The target was Immunity protein 50 from Micromonosporaceae.

Target sequence: MSGWVDLLSESHGIRAIYGEDLPALTSVDLHEFALHRDGPRATLRFDLPQFPKSPPKKWADQGFNVVQVQLTLVDVLHLAIVGWTTRAVLDINVERMGEVLSLRANNGPVDINIDARWLVLSHLSAYCRASAE

Starting nanobody, numbered sequentially along its chain: QVQLVESGGGLVQPGGSLRLSCAASRSLLGVVYMGWYRQAPGKERESVASHLTNKPPYYADSVKGRFTISRDNAKNTVYLQMNSLKPEDTAVYYCTTLDARTMEMSWGQGTQVTVSS

Structure prediction before any mutation:
Amino acid sequence: MSGWVDLLSESHGIRAIYGEDLPALTSVDLHEFALHRDGPRATLRFDLPQFPKSPPKKWADQGFNVVQVQLTLVDVLHLAIVGWTTRAVLDINVERMGEVLSLRANNGPVDINIDARWLVLSHLSAYCRASAE
Amino acid sequence: QVQLVESGGGLVQPGGSLRLSCAASRSLLGVVYMGWYRQAPGKERESVASHLTNKPPYYADSVKGRFTISRDNAKNTVYLQMNSLKPEDTAVYYCTTLDARTMEMSWGQGTQVTVSS
Repeated sequence: MSGWVDLLSESHGIRAIYGEDLPALTSVDLHEFALHRDGPRATLRFDLPQFPKSPPKKWADQGFNVVQVQLTLVDVLHLAIVGWTTRAVLDINVERMGEVLSLRANNGPVDINIDARWLVLSHLSAYCRASAE
Repeated sequence: QVQLVESGGGLVQPGGSLRLSCAASRSLLGVVYMGWYRQAPGKERESVASHLTNKPPYYADSVKGRFTISRDNAKNTVYLQMNSLKPEDTAVYYCTTLDARTMEMSWGQGTQVTVSS
């Protein structure tokens, strides 16, 4: 569901864009998974499944139709990756388990599991994808 | 990138107290995450205390109730108050921050804390 937004350090930007229709992270197209020893940190870059119904005027004026985010998990405690592939359309679930956040990104063959202390929305942008022609 | 300098480490007897300071080269208002890590000889670096903006602080179970993270934005300084120190707390303590705009992590050089009788 959209409970992942409540786990963020700062959520005003995404809440202003989506209002009450906060996106679930189902069938997201994961473009990049990056690990930094420094932290340690893990970053996921992916497209949200839905464009907002009442987008910012600047986005509408530029014909943007996709929202992309980067989520950064800070203070990674455990990481497991199974089945990495060139097509990573995944369901992402994040849950608070006491003082630990548990993220699972999976689609059957791909299974990414990360335990970390904190979740940050580290980047939010929009762009135009010509995917429907 | 912010520069961080730790101070306040030293030799202390079990049961004693120390306060570590971490002076930042610029305003901490642009920082989303602040943390203290420690590394003992032959061990992995571990998170001791951390604070994400707008969230309650985290403390490792081994220090909970004894250590307190805090900040003074006017002085651009992060603190770690360490009470009831034990020999197991002996380590180099590192301060770290995460910049909200760049997502760059900064680390201090560390300060040695030694707890022995």

All structures and changes in binding described here were computed, not measured.

## Candidate 1

The binder received P to E at position 56 in CDR2 and A to H at position 100 in CDR3. P56 had grazed target W118, and A100 had no lasting contact. Predicted affinity stayed about level, and neither replacement was kept. E56 likewise grazed W118 and H100 only brushed target S122, so the interface gained little.

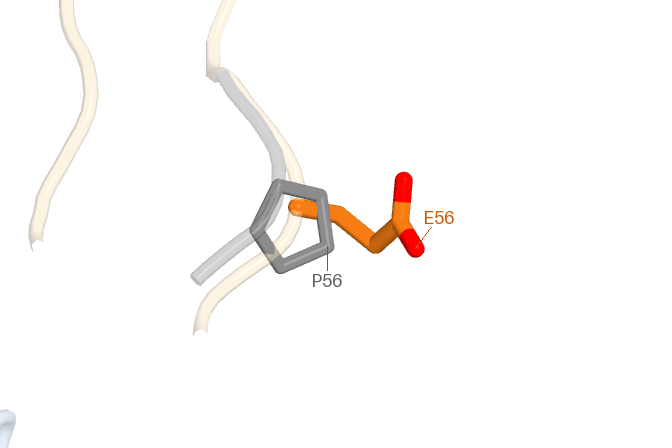
P to E at position 56, with no target residue near enough to draw; close-ups show old side chains in gray, new ones in orange and target residues in blue. In every panel, a dashed line is a polar contact in that particular model; a bond that most other predictions lack is treated as absent in the text.

## Candidate 2

The replacement was M to D at position 103 in CDR3, where methionine had lain against target T72, V120 and S122. The candidate ranked about even with the running best and was set aside. D103 made only glancing contact with target R41, Q70 and T72, suggesting that the methionine's packing was dispensable.

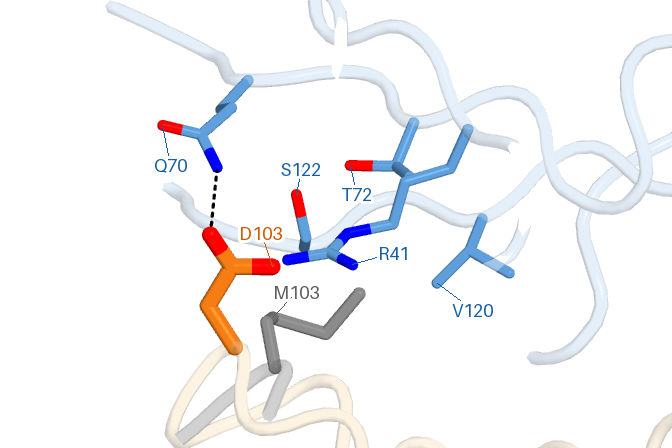
M to D at position 103, with target R41, Q70, T72, V120 and S122.

## Candidate 3

CDR2 took T to Q at position 53 and Y to P at position 58. T53 had skimmed target S9, while Y58 had rested against target E99, R117 and W118 and hydrogen-bonded to R117. The candidate came out far behind in the prediction, with no reliable binding pose. Proline removes the aromatic ring and constrains the backbone, a plausible cause, although Q53 may have contributed.

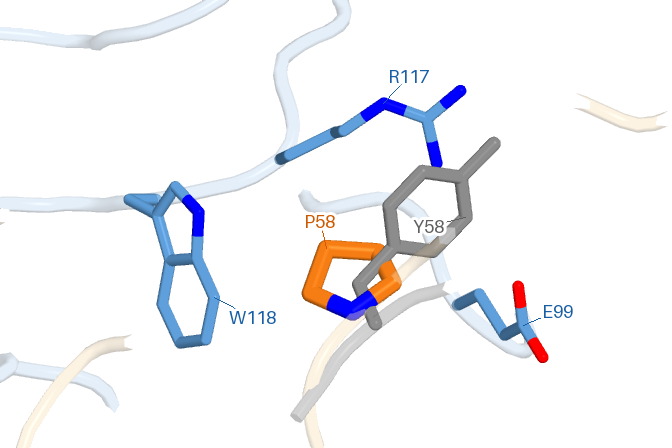
Y to P at position 58, with target E99, R117 and W118.

## Candidate 4

Next came Y to Q at position 58 alone, at the binder's contact with target E99, R117 and W118. Predicted affinity decreased. Q58 still hydrogen-bonded to R117, added a bond to the E99 backbone and touched E99 and W118, but no longer packed against R117. Hydrogen bonds apparently could not make up for tyrosine's broad, flat ring.

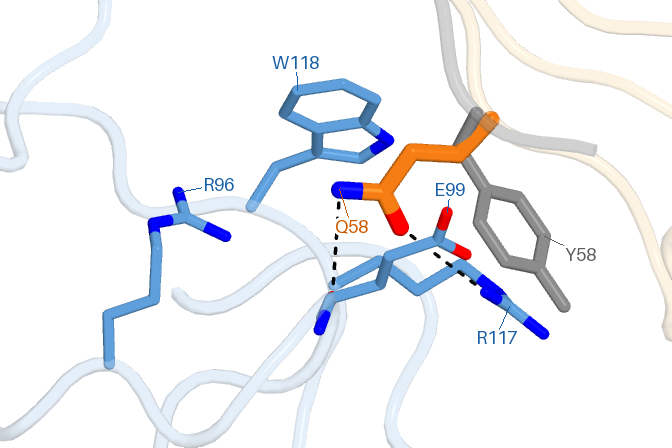
Y to Q at position 58, with target R96, E99, R117 and W118.

## Candidate 5

The same tyrosine, lying against target E99, R117 and W118, underwent Y to D at position 58. Predicted affinity fell sharply, and the binder could not be placed with confidence. Aspartate probably covered too little of this patch while bringing negative charge close to E99. The starting design remained the running best.

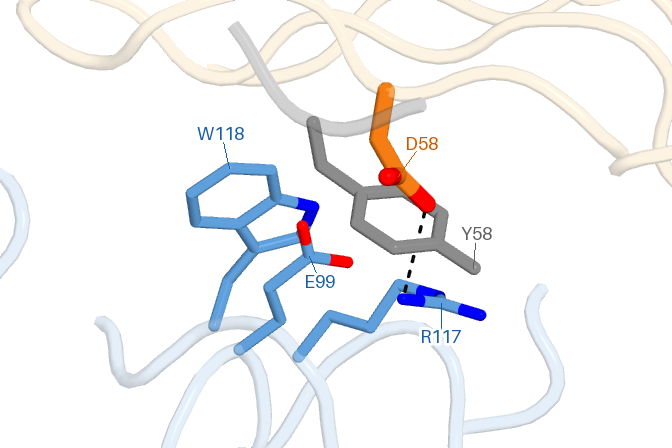
Y to D at position 58, with target E99, R117 and W118.

## Candidate 6

CDR3 received L to Y at position 98, A to H at position 100 and M to D at position 103. L98 had brushed target R41 and V74, A100 had no steady partner, and M103 had covered target T72, V120 and S122. This combination ranked higher and became the running best.

Y98 lay against R41, T72 and V74, H100 settled onto V120 and S122, and D103 formed a salt bridge and a backbone hydrogen bond with R41. Elsewhere, binder K55 gained contact with target L7, and binder S47 lost its bond to target D75. The two rings seemed to take over the methionine's surface while aspartate paired with arginine. H100 and D103 had brought no gain in separate candidates, but Y98 was never tested alone, so the credit belonged to the set.

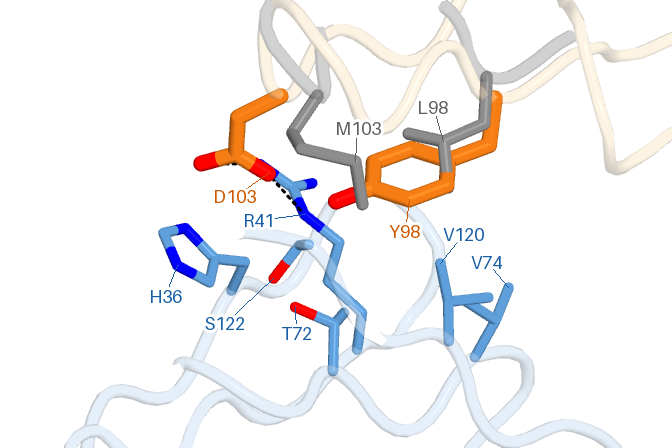
L to Y at position 98 and M to D at position 103, with target H36, R41, T72, V74, V120 and S122.

## Candidate 7

The replacements were V to Y at position 32 in CDR1 and K to W at position 55 in CDR2. V32 had touched target S9, E10 and V120; K55 had touched target L7 and W118 and hydrogen-bonded to the D6 backbone. Predicted affinity hardly moved, and both were dropped. Y32 kept only S9 and E10, while W55 retained L7 and W118, reached target R96 and bonded to the L8 backbone instead. Gains and losses may have cancelled.

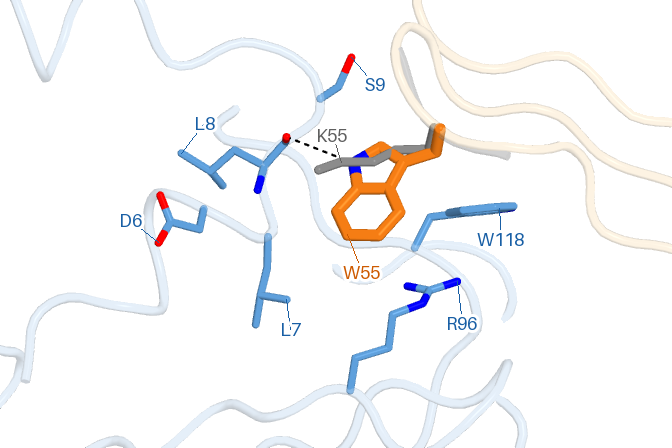
K to W at position 55, with target D6, L7, L8, S9, R96 and W118.

## Candidate 8

In CDR1, Y to H at position 33 changed a ring that had sat against target V74 and W118. This was predicted to diminish binding greatly. H33 touched and hydrogen-bonded to W118 but lost V74. Binder Y98 picked up target V120, but binder V32 lost it, and the bonds from binder S50 to W118 and binder N54 to the target S9 backbone disappeared. The smaller, more polar ring probably filled this hydrophobic spot poorly and unsettled its neighbours.

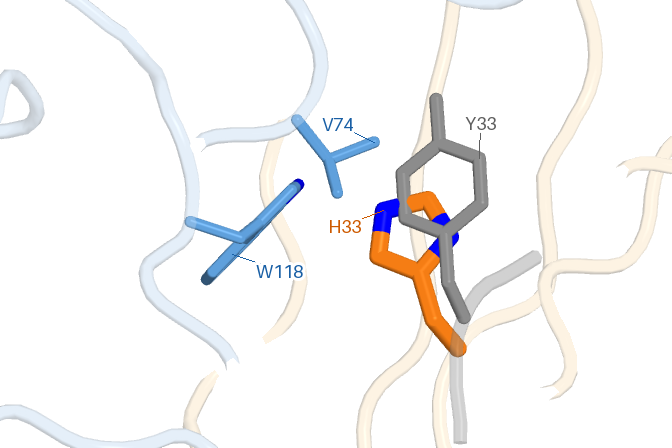
Y to H at position 33, with target V74 and W118.

## Candidate 9

Y to K at position 33 was paired with Y to W at position 59 in CDR2. Y33 had contacted target V74 and W118, whereas Y59 had only grazed target E99. The pair ranked far lower and yielded no trustworthy pose. A flexible, charged lysine likely suited the hydrophobic spot badly, though the effect of W59 could not be separated.

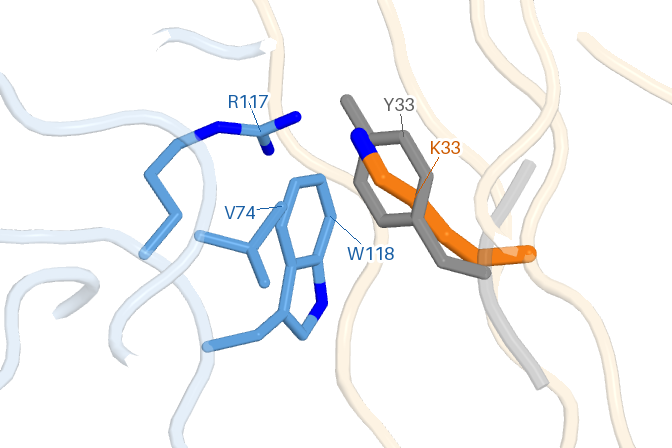
Y to K at position 33, with target V74, R117 and W118.

## Candidate 10

CDR2 received N to G at position 54 and P to E at position 56. N54 had hydrogen-bonded to the target S9 backbone, and P56 had brushed target W118. Predicted affinity rose, making this the running best.

G54 had no lasting contact and E56 still only brushed W118. However, binder T53 gained a backbone hydrogen bond with S9, and binder K55 bonded to the target L8 backbone. Glycine permits backbone angles that other residues resist, and removing proline also loosens a loop, so together they may have let CDR2 fit more closely.

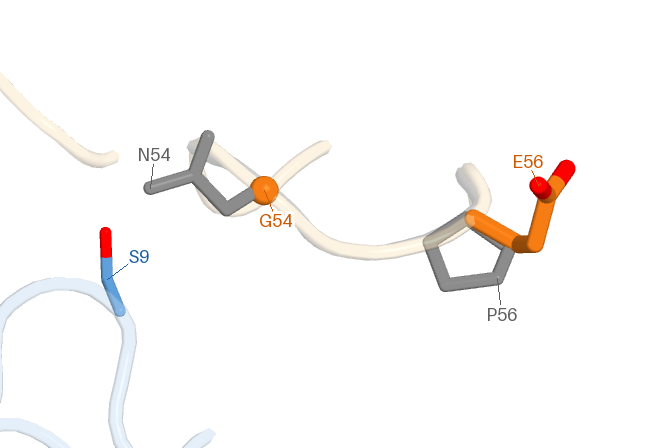
N to G at position 54 and P to E at position 56, with target S9.

## Candidate 11

This candidate combined L to D at position 52 in CDR2, Y to W at position 58 and M to W at position 105 in CDR3. L52 had lain against target S9 and W118, Y58 against target E99, R117 and W118, and M105 against target D38 and G39. Predicted affinity decreased steeply.

D52 kept its neighbours and bonded to S9, and W105 additionally reached target R41 and V74. W58 kept its packing but lacked the hydrogen bond to R117. Binder Y37, T53 and K55 lost their links to target D75, S9 and L7, respectively. Charge beside W118 or crowding by the tryptophans could have been responsible.

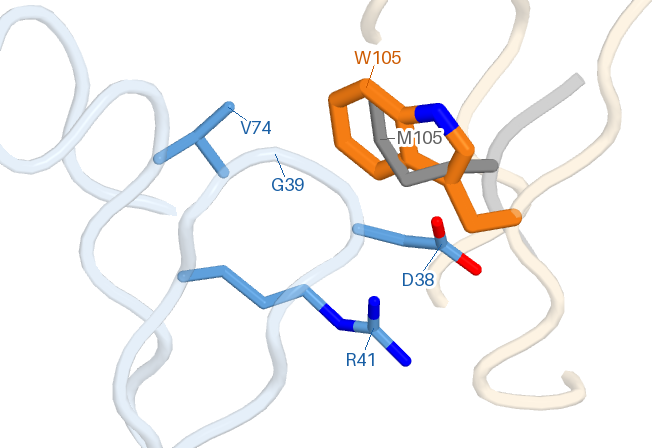
M to W at position 105, with target D38, G39, R41 and V74.

## Candidate 12

E to D at position 56 shortened a binder side chain that had only skimmed target W118. The prediction was essentially unchanged, so E56 stayed. D56 skimmed W118 too, as might be expected of a similar residue at the interface's edge.

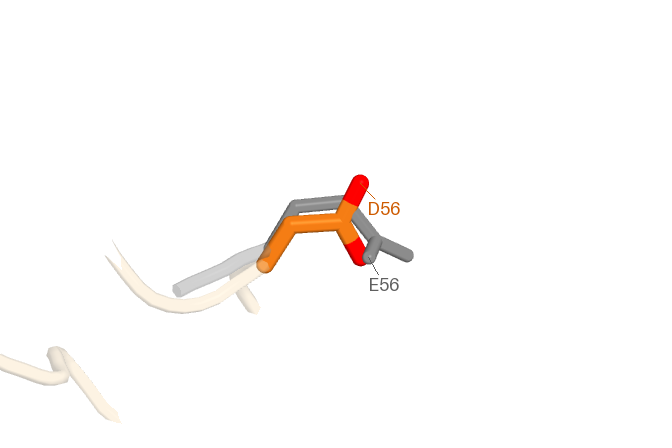
E to D at position 56, with no target residue near enough to draw.

## Candidate 13

The replacement was M to T at position 34 in CDR1, which had no regular contact with the target. It was predicted to boost binding and joined the running best. T34 made no regular contact either, but binder Y33 now touched and hydrogen-bonded to target D75, and binder S50 also bonded to D75. Position 34 usually points into a nanobody's core, so the smaller residue may have helped indirectly by repositioning its neighbours.

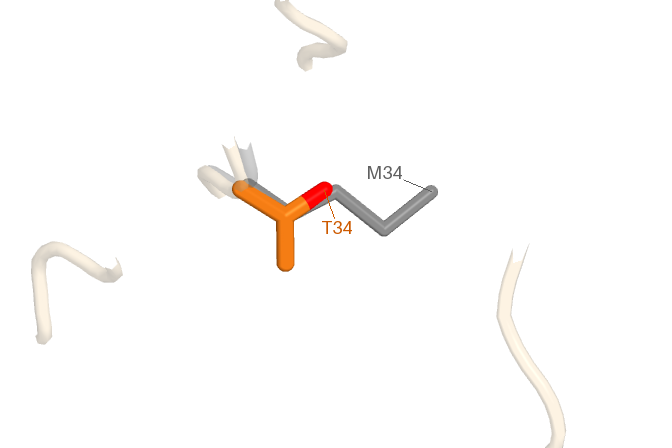
M to T at position 34, with no target residue near enough to draw.

## Candidate 14

V to A at position 32 accompanied Y to R at position 58. V32 had touched target S9, E10 and V120, and Y58 had covered target E99, R117 and W118. The candidate came out behind in the prediction.

A32 merely grazed S9. R58 touched E99 and W118 and bonded to the R117 backbone, but also pressed against the positively charged target R96. Binder Y37, S47 and L52 gained contacts, and binder D61 was no longer close to the like charge of E99. Lost packing and repulsion from R96 may have outweighed those gains.

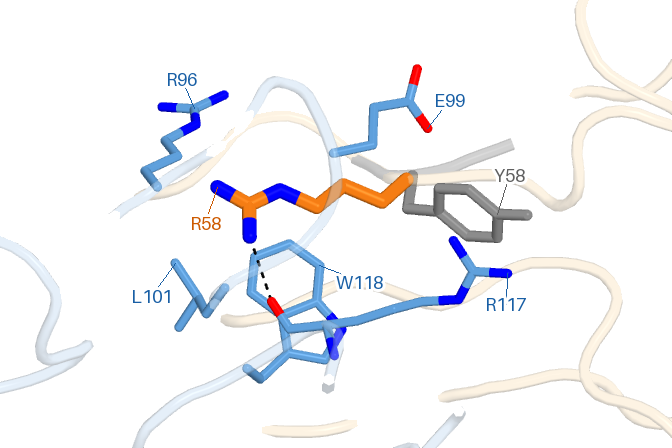
Y to R at position 58, with target R96, E99, L101, R117 and W118.

## Candidate 15

The binder took L to V at position 52, Y to K at position 58 and Y to F at position 98. L52 had contacted target S9 and W118; Y58, target E99, R117 and W118; and Y98, target R41, T72 and V74. Predicted affinity fell a long way.

All three kept those neighbours, with K58 bonding to the E99 and R117 backbones. Binder Y37, S47 and K55 gained contacts, while binder V32 lost target S9 and E10, and binder T53 lost its S9 bond. These shifts did not clearly explain so large a fall, though every candidate lacking Y58 had ranked lower.

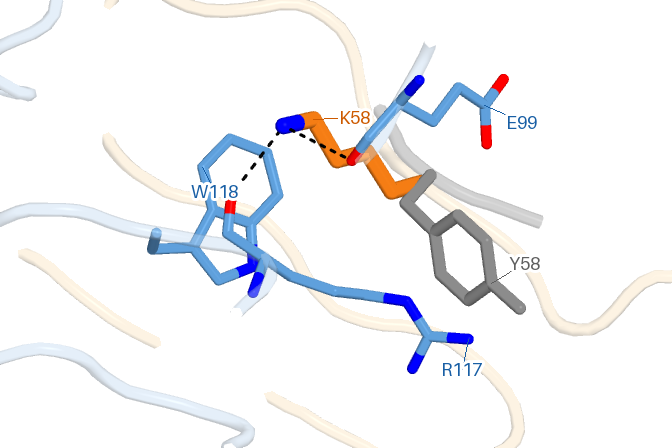
Y to K at position 58, with target E99, R117 and W118.

## Candidate 16

The replacements were V to L at position 32, S to Q at position 50 in CDR2 and D to K at position 103. V32 had touched target S9, E10 and V120, S50 had hydrogen-bonded to target D75 and W118, and D103 had formed a salt bridge with target R41. The candidate ranked far below the running best.

L32 lost V120. K103 kept the backbone bond to R41 and touched target H123, but lost the salt bridge. Q50 kept both bonds and pressed against D75 and W118, while binder Y33 lost D75 and binder Y37 lost its bond to the target G39 backbone. Crowding around D75 and the charge reversal were both plausible causes.

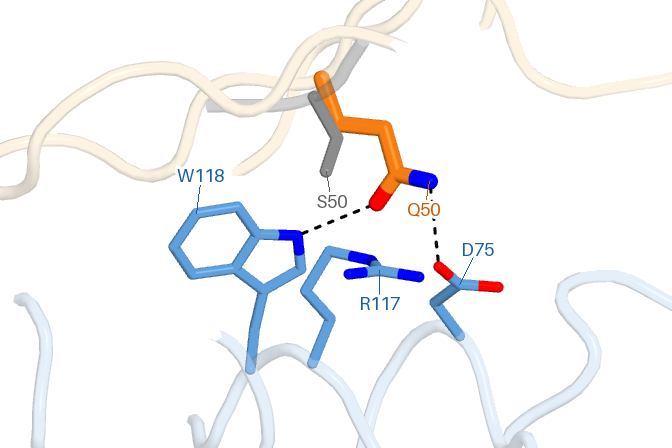
S to Q at position 50, with target D75, R117 and W118.

## The overall best

Candidate 13 was the best design, ranking far above the start with a confidently predicted interface. It carried T34, G54, E56, Y98, H100 and D103.

Final sequence: QVQLVESGGGLVQPGGSLRLSCAASRSLLGVVYTGWYRQAPGKERESVASHLTGKEPYYADSVKGRFTISRDNAKNTVYLQMNSLKPEDTAVYYCTTYDHRTDEMSWGQGTQVTVSS

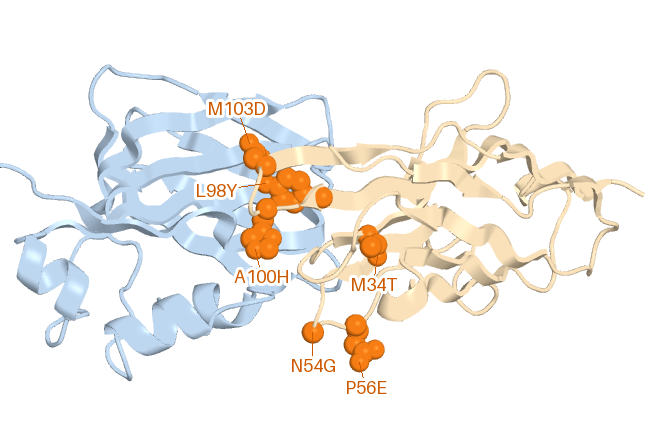
The final complex, with the target in pale blue, the binder in pale orange and side chains that differ from the start as orange spheres.

The predictions favored surrounding target W118 with binder Y33, S50, L52, K55 and Y58. Tyrosine was preferred at 33, against target V74 and D75, and at 58, against target E99 and R117. Target D75 took hydrogen bonds from binder Y33, Y37 and S50, an arrangement that appeared with threonine at 34. In CDR2, glycine at 54 with glutamate at 56 accompanied extra bonds to the target's L8–S9 loop.

In CDR3, the predictions favored rings at 98 and 100, covering target T72, V74, V120 and S122, together with an acid at 103 facing target R41. Binder M105 and W107 beside target D38 and G39, and a salt bridge from binder K64 to target E99, completed the interface.

The clearest changes to avoid were replacements of Y33 or Y58, even ones that added hydrogen bonds. Shrinking V32 or L52, putting an acid at 52, enlarging S50 or M105, and reversing the charge at 103 were also suspect, though each was tried only alongside other replacements.